# Fitting an antibody to 8-oxo-dGTP diphosphatase

The surface that the binder covered on 8-oxo-dGTP diphosphatase, an enzyme from Pseudonocardiaceae, centred on a β-strand flanked by helices and loops. It offered backbone groups for hydrogen bonding, small nonpolar patches and several acidic side chains. The binder was an antibody Fv, made of heavy and light variable domains.

Target sequence: MHLAEMADLARQDAADGVEQQIVAALVDVDGRVLLLRRCAGDSRGGEWEFPGGKVDPGEDLNTALHREVREETGLRITGIADYLGSFDYTTASGRFNRQHTWSVRVEPVGEVRLTEHDAHTWVAKADEVPLSPDLAAILEKHLGPVL

Starting design: VH: QVQLVQSGAEVKKPGSSVKVSCKASGGTFIYLAVGWVRQAPGQGLEWVGSVLPILGKANYARKFQGRVTITADKSSNIAYMELTSLRFEDTAVYYCARKRESRYETIGASTLSRLDVWGQGTTVTVSS VL: QSALTQPPSASGSPGQSVTISCTGTYNDVGYGFGASWYQQHAGKVPKLMIFEVKRRPSGVPDRFSGSKSGNTASLTVSGLQAEDEADYYCSSFEYSKVSLVFGGGTKLTVL

Numbering runs sequentially along each chain. Binder residues are marked heavy or light, and unmarked residues belong to the target. All structures and changes in binding came from a computational model, and none was measured.

In the starting design, the third heavy-chain loop formed backbone hydrogen bonds with S86 and also reached D8 and D134. The second heavy-chain loop lay against the helix bearing A136 and A137, while the light chain covered D88 through A92. Each mutant was made from the working design, the best so far, and compared with it.

## Mutant 1

Given Y to Q at heavy position 104 and G to L at light position 30, the binder was predicted to bind far worse, and no reliable pose emerged. Heavy Y104 had hydrogen-bonded to D8 while resting against D8, L9 and Q12. Glutamine can form hydrogen bonds but lacks the broad ring, which may have mattered. Light G30 had no stable contact, although leucine could have restricted its loop.

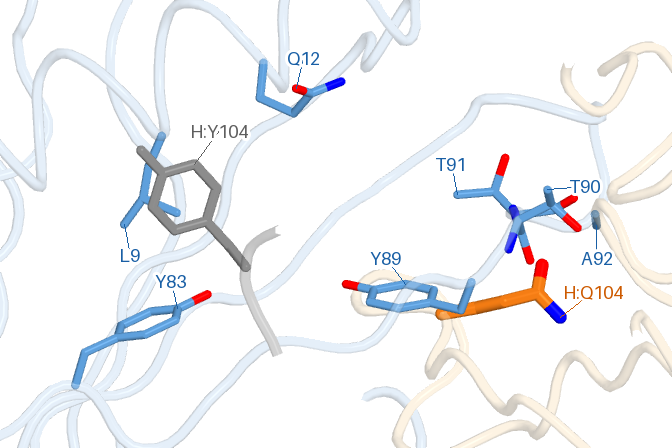
Y to Q at heavy 104, overlaid on the earlier pose near target L9, Q12 and Y83, with the old side chain gray, the new one orange and target residues blue. Each close-up shows one of several predicted models, with close polar atoms joined by dashes; the description keeps to bonds found in a majority of the models.

## Mutant 2

The model saw a gain for binding in four changes: L to Y at heavy position 55, L to M at heavy 115, G to V at light 34 and K to R at light 54. Light V34 met T90, where glycine had made no lasting contact, and light G32 gained a backbone hydrogen bond with T91. Heavy Y55 touched P133 and A136, whereas leucine had covered A136, A137 and E140. Heavy 115 and light 54 stayed clear of the target.

A closer fit along the strand may have helped, but no single change could be credited. This mutant became the working design.

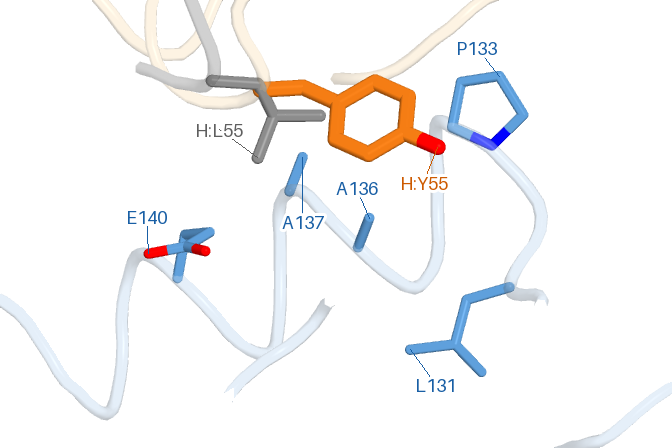
L to Y at heavy 55, with target P133, A136, A137 and E140.

## Mutant 3

Y to K at light position 31, with R to D at light 55, was expected to weaken binding greatly. No dependable pose was found. Light Y31 had leaned on R44 and Y89, and light R55 had formed salt bridges with D16 and D88. Both changes plausibly introduced repulsion, putting lysine near an arginine and aspartate near two acids.

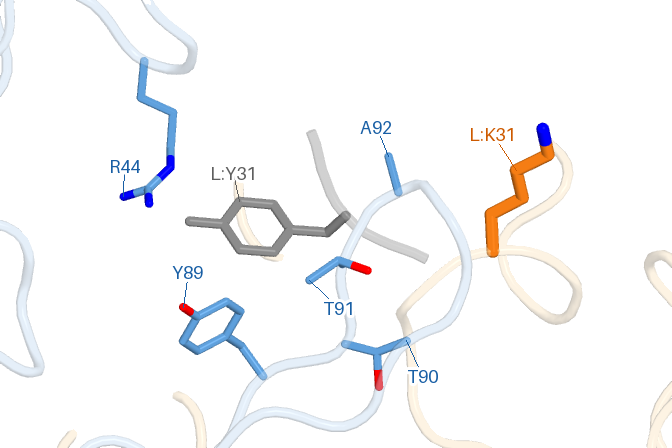
Y to K at light 31, overlaid on the earlier pose near target R44 and Y89.

## Mutant 4

With E to F at heavy position 105 and R to L at light 55, the binder was judged likely to bind far worse, and its placement became uncertain. Leucine might still have touched F96, as light R55 had, but could not replace the salt bridges. Heavy E105 had bonded to S86 through its backbone, and a bulky ring may have disturbed that pairing.

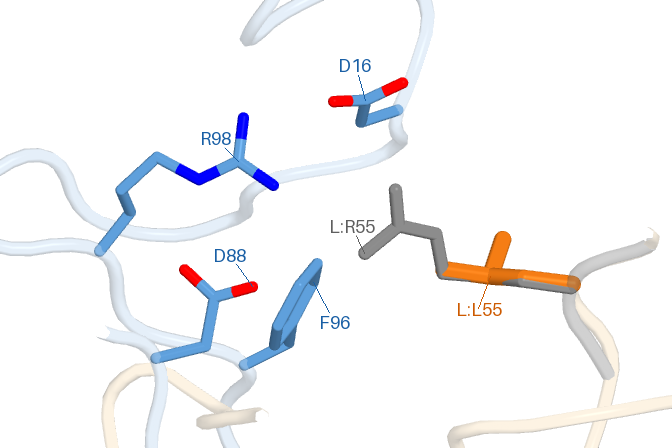
R to L at light 55, overlaid on the earlier pose near target D16, D88, F96 and R98.

## Mutant 5

Four heavy-chain changes, L to G at position 52, T to N at 106, G to K at 108 and A to G at 109, amounted to a predicted loss for binding. The binder adopted a different pose. Heavy 52 lost its contacts with P133 and A137, heavy 106 its hydrogen bond to S86, and heavy 109 its backbone bond to D134. Heavy K108 and heavy G109 only grazed P133. Losing several anchors together probably allowed the move.

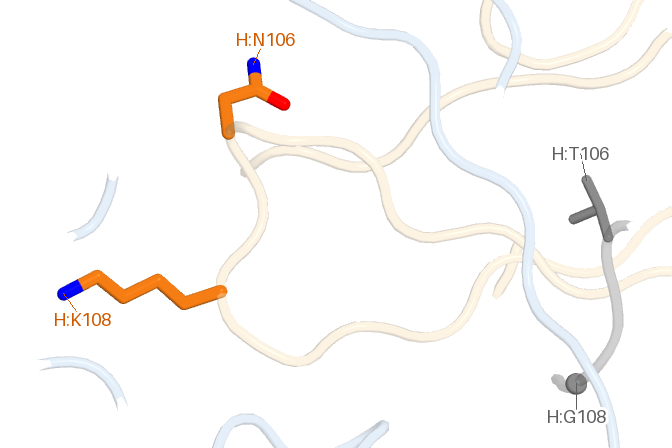
T to N at heavy 106 and G to K at heavy 108, with the old binder overlaid on the new pose and no target residue near enough to draw.

## Mutant 6

Y to N at heavy position 31 and T to E at heavy 106 were expected to reduce binding sharply. Heavy Y31 had lain against K141 and L147, but the shorter asparagine held neither. Heavy E106 only brushed S86, to which threonine had hydrogen-bonded. The pose shifted, and heavy I54 and heavy Y55 lost contacts with A136, A137 and E140, suggesting that the disturbance had spread along the helix.

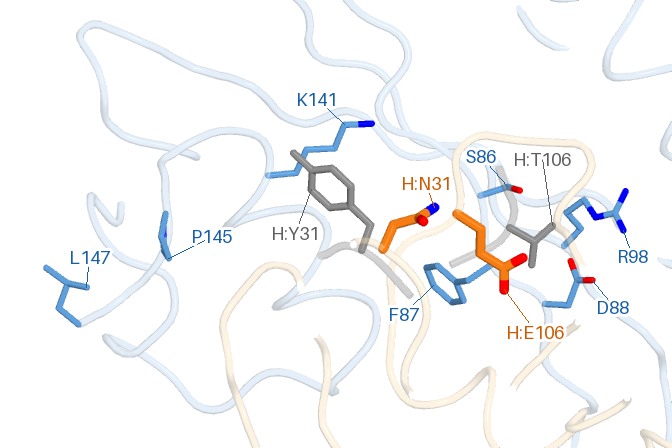
T to E at heavy 106 and Y to N at heavy 31, with target S86, D88, K141 and L147.

## Mutant 7

Given Y to H at heavy position 31 and R to E at light 55, the binder was predicted to bind much more weakly and could not be placed with confidence. Histidine kept a ring for K141 and L147, though a smaller, more polar one. Glutamate reversed the charge facing D16 and D88 and was probably repelled by them.

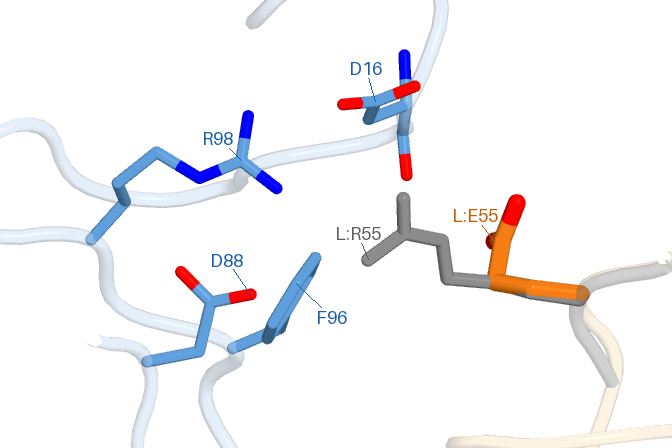
R to E at light 55, overlaid on the earlier pose near target D16, D88 and F96.

## Mutant 8

In the model's view, G to S at heavy position 108 and S to K at heavy 110 were a large loss for binding, leaving no credible pose. Both original residues had skimmed D134, and heavy S110 also D88. Lysine might seem suited to these acids, but this stretch of loop may have lacked room for larger side chains.

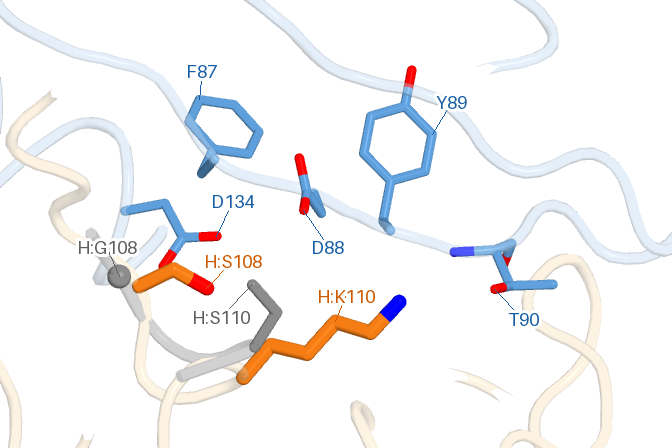
S to K at heavy 110 and G to S at heavy 108, overlaid on the earlier pose near target D88 and D134.

## Mutant 9

R to Y at heavy position 103, T to D at heavy 106, S to N at heavy 110 and Y to F at light 31 were together expected to weaken binding severely. The pose was unresolved. The heavy changes removed a positive charge near D8, replaced the hydroxyl bonded to S86 and enlarged a residue beside D88 and D134. Light F31 kept the ring that had met R44 and Y89, but its effect could not be separated from theirs.

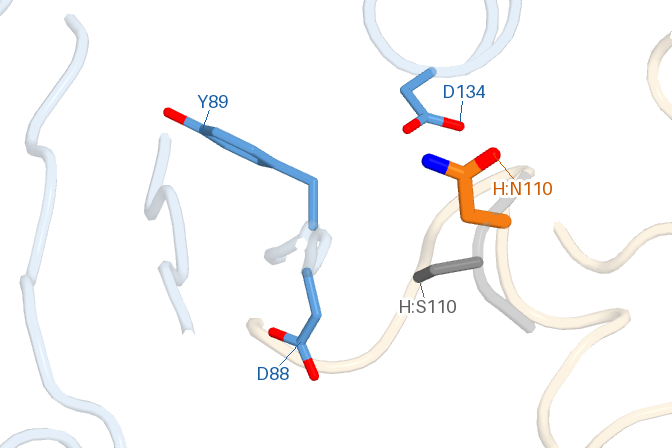
S to N at heavy 110, overlaid on the earlier pose near target D88, Y89 and D134.

## Mutant 10

With Y to H at heavy position 104 and Y to N at light 31, the binder was likely to bind far worse, according to a prediction that yielded no firm pose. Heavy Y104 had bonded to D8 and nestled against L9 and Y83, while light Y31 had covered R44 and Y89. The smaller replacements probably filled these sites poorly.

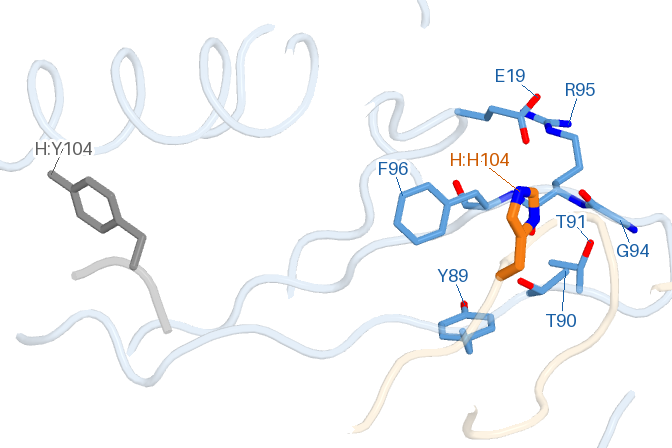
Y to H at heavy 104, overlaid on the earlier pose, with target Y89, T90, T91 and F96 drawn.

## Mutant 11

I to M at heavy position 54 and Y to R at heavy 55 registered as a large computed loss, with no trustworthy pose. The original pair had covered P133, A136, A137 and E140. Arginine could in principle pair with E140, but this largely nonpolar patch may have been ill suited to a charged, flexible side chain.

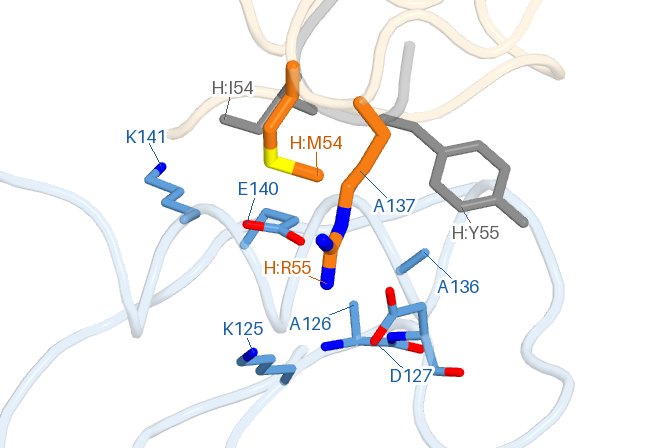
Y to R at heavy 55 and I to M at heavy 54, overlaid on the earlier pose near target A136, A137, E140 and K141.

## Mutant 12

Y to F at heavy position 104, with Y to S at light 31, was expected to impair binding greatly, and the complex was not confidently modelled. Phenylalanine retained a ring for L9 and Y83 but had no hydroxyl to offer D8. That bond was not tested alone, since serine also removed the ring beside R44 and Y89.

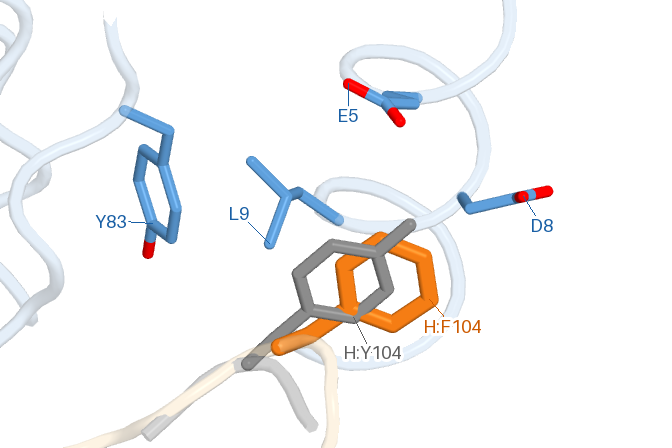
Y to F at heavy 104, with target E5, D8, L9 and Y83.

## Mutant 13

Given Y to W at heavy position 55, Y to N at heavy 104, V to S at light 34 and R to N at light 55, the binder was predicted to bind far worse and had no settled pose. The changes added bulk beside P133 and A136, removed the ring against L9, reduced the nonpolar surface facing T90 and abolished the salt bridges to D16 and D88. Any of these could have contributed.

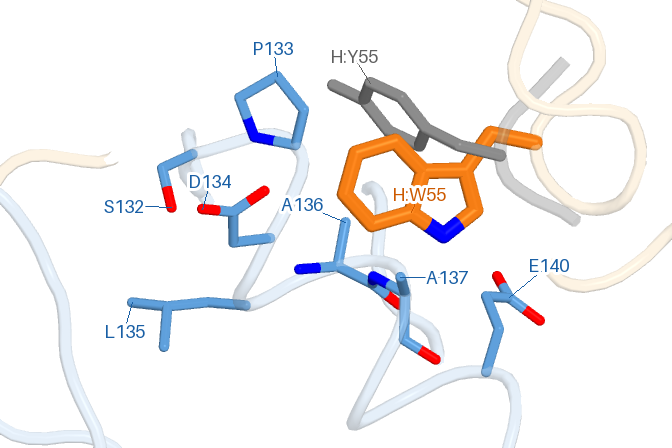
Y to W at heavy 55, overlaid on the earlier pose near target P133, A136 and A137.

## Mutant 14

The model treated Y to K at heavy position 31 and Y to S at heavy 104 as a major loss for binding and gave no reliable placement. Lysine replaced the ring against K141 with a like charge. Serine kept a hydroxyl but was probably too short to reach D8 or cover L9 and Y83.

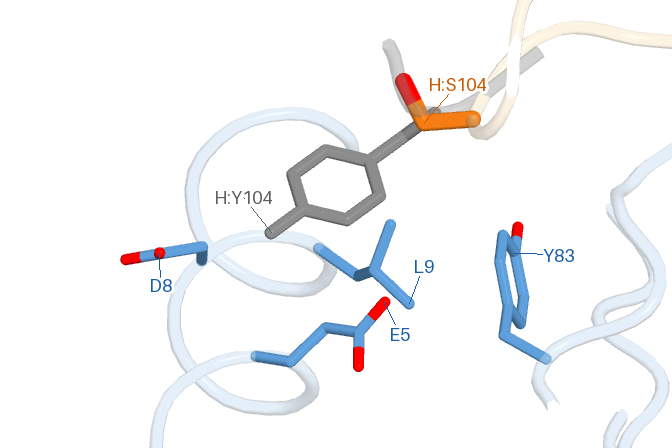
Y to S at heavy 104, with target E5, D8, L9 and Y83.

## Mutant 15

Y to V at heavy position 31, with G to I at light 30, Y to G at light 31 and V to T at light 34, was expected to weaken binding drastically. The pose was again uncertain. The rings against K141 and Y89 were gone, and the residue facing T90 became more polar. Light G30 had formed a backbone bond with A92, perhaps in a conformation difficult for isoleucine.

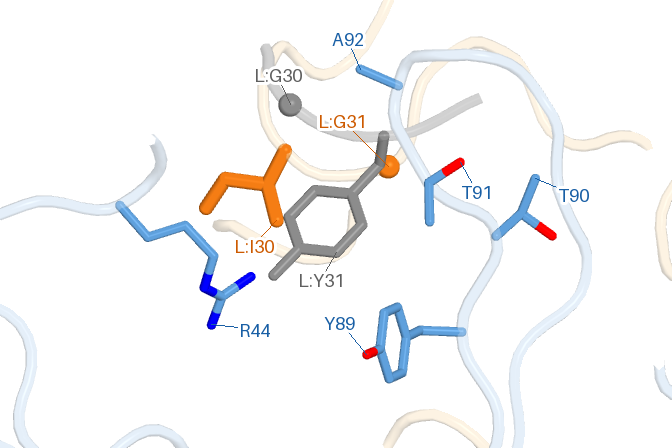
Y to G at light 31 and G to I at light 30, with target R44, Y89, T90 and A92.

## Mutant 16

With D to N at heavy position 116 and S to K at light 96, the binder was predicted to bind better. Neither original residue had held a steady contact, and heavy N116 still made none, but light K96 formed a salt bridge with E47. Light R54 gained another with E19, and light E52 hydrogen-bonded to T90 and no longer sat close to the like charge of D88. Against this, light R55 lost D16 and heavy R114 approached R98.

Both changes made the binder more positive, which plausibly suited the acidic surface. They were carried into the working design together.

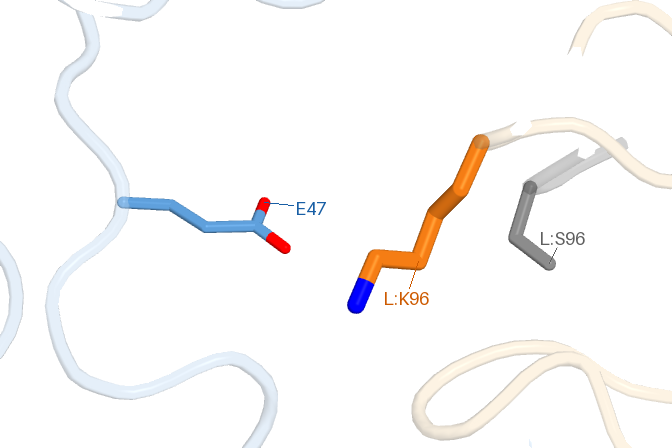
S to K at light 96, with target E47.

## Mutant 17

Y to L at heavy position 55 and E to G at heavy 105 produced a large computed gain for binding. The tyrosine had by then touched only A136, whereas the restored leucine reached P133, A136, A137 and E140. Heavy G105 gave up a salt bridge to K141 but kept the backbone bond with S86, and heavy I107 gained contacts with G85 and K141.

Smaller side chains may have let both loops settle closer, although neither change was isolated. Both were kept. The return to leucine also suggested that mutant 2 may have owed little to its tyrosine.

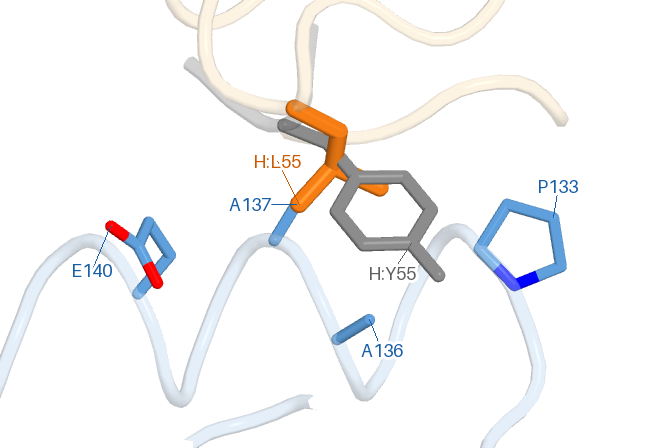
Y to L at heavy 55, with target P133, A136, A137 and E140.

## What the target favored

Mutant 17 was the best design overall, with a confidently modelled interface and far better predicted binding than the start. It retained E to G at heavy 105, L to M at heavy 115, D to N at heavy 116, G to V at light 34, K to R at light 54 and S to K at light 96.

Final design: VH: QVQLVQSGAEVKKPGSSVKVSCKASGGTFIYLAVGWVRQAPGQGLEWVGSVLPILGKANYARKFQGRVTITADKSSNIAYMELTSLRFEDTAVYYCARKRESRYGTIGASTLSRMNVWGQGTTVTVSS VL: QSALTQPPSASGSPGQSVTISCTGTYNDVGYGFVASWYQQHAGKVPKLMIFEVRRRPSGVPDRFSGSKSGNTASLTVSGLQAEDEADYYCSSFEYKKVSLVFGGGTKLTVL

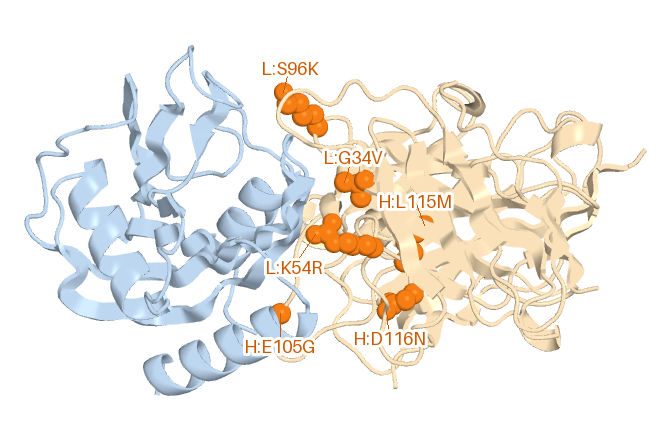
The final complex, with the target pale blue, the binder pale orange and side chains differing from the start as orange spheres.

Because every mutant combined changes, the preferences at single positions remained inferences. The predictions favored backbone pairing along the target strand, with heavy G105 and heavy I107 at S86 and light G32 at T90 and T91, and valine at light 34 alongside. The helix from P133 to K141 suited aliphatic side chains at heavy 54, 55 and 107, with small residues at heavy 108 to 110 beside D134.

Tyrosine was favored at heavy 104 against D8 and L9, at heavy 31 against K141, and at light 31 against R44 and Y89. Positive side chains suited the surrounding acids, with light R54 and light R55 at E19, light K96 at E47 and heavy R114 at D88. The predictions argued against replacing those tyrosines, removing or reversing the charge at light 55, placing an acid at heavy 106, or crowding the loop beside D134.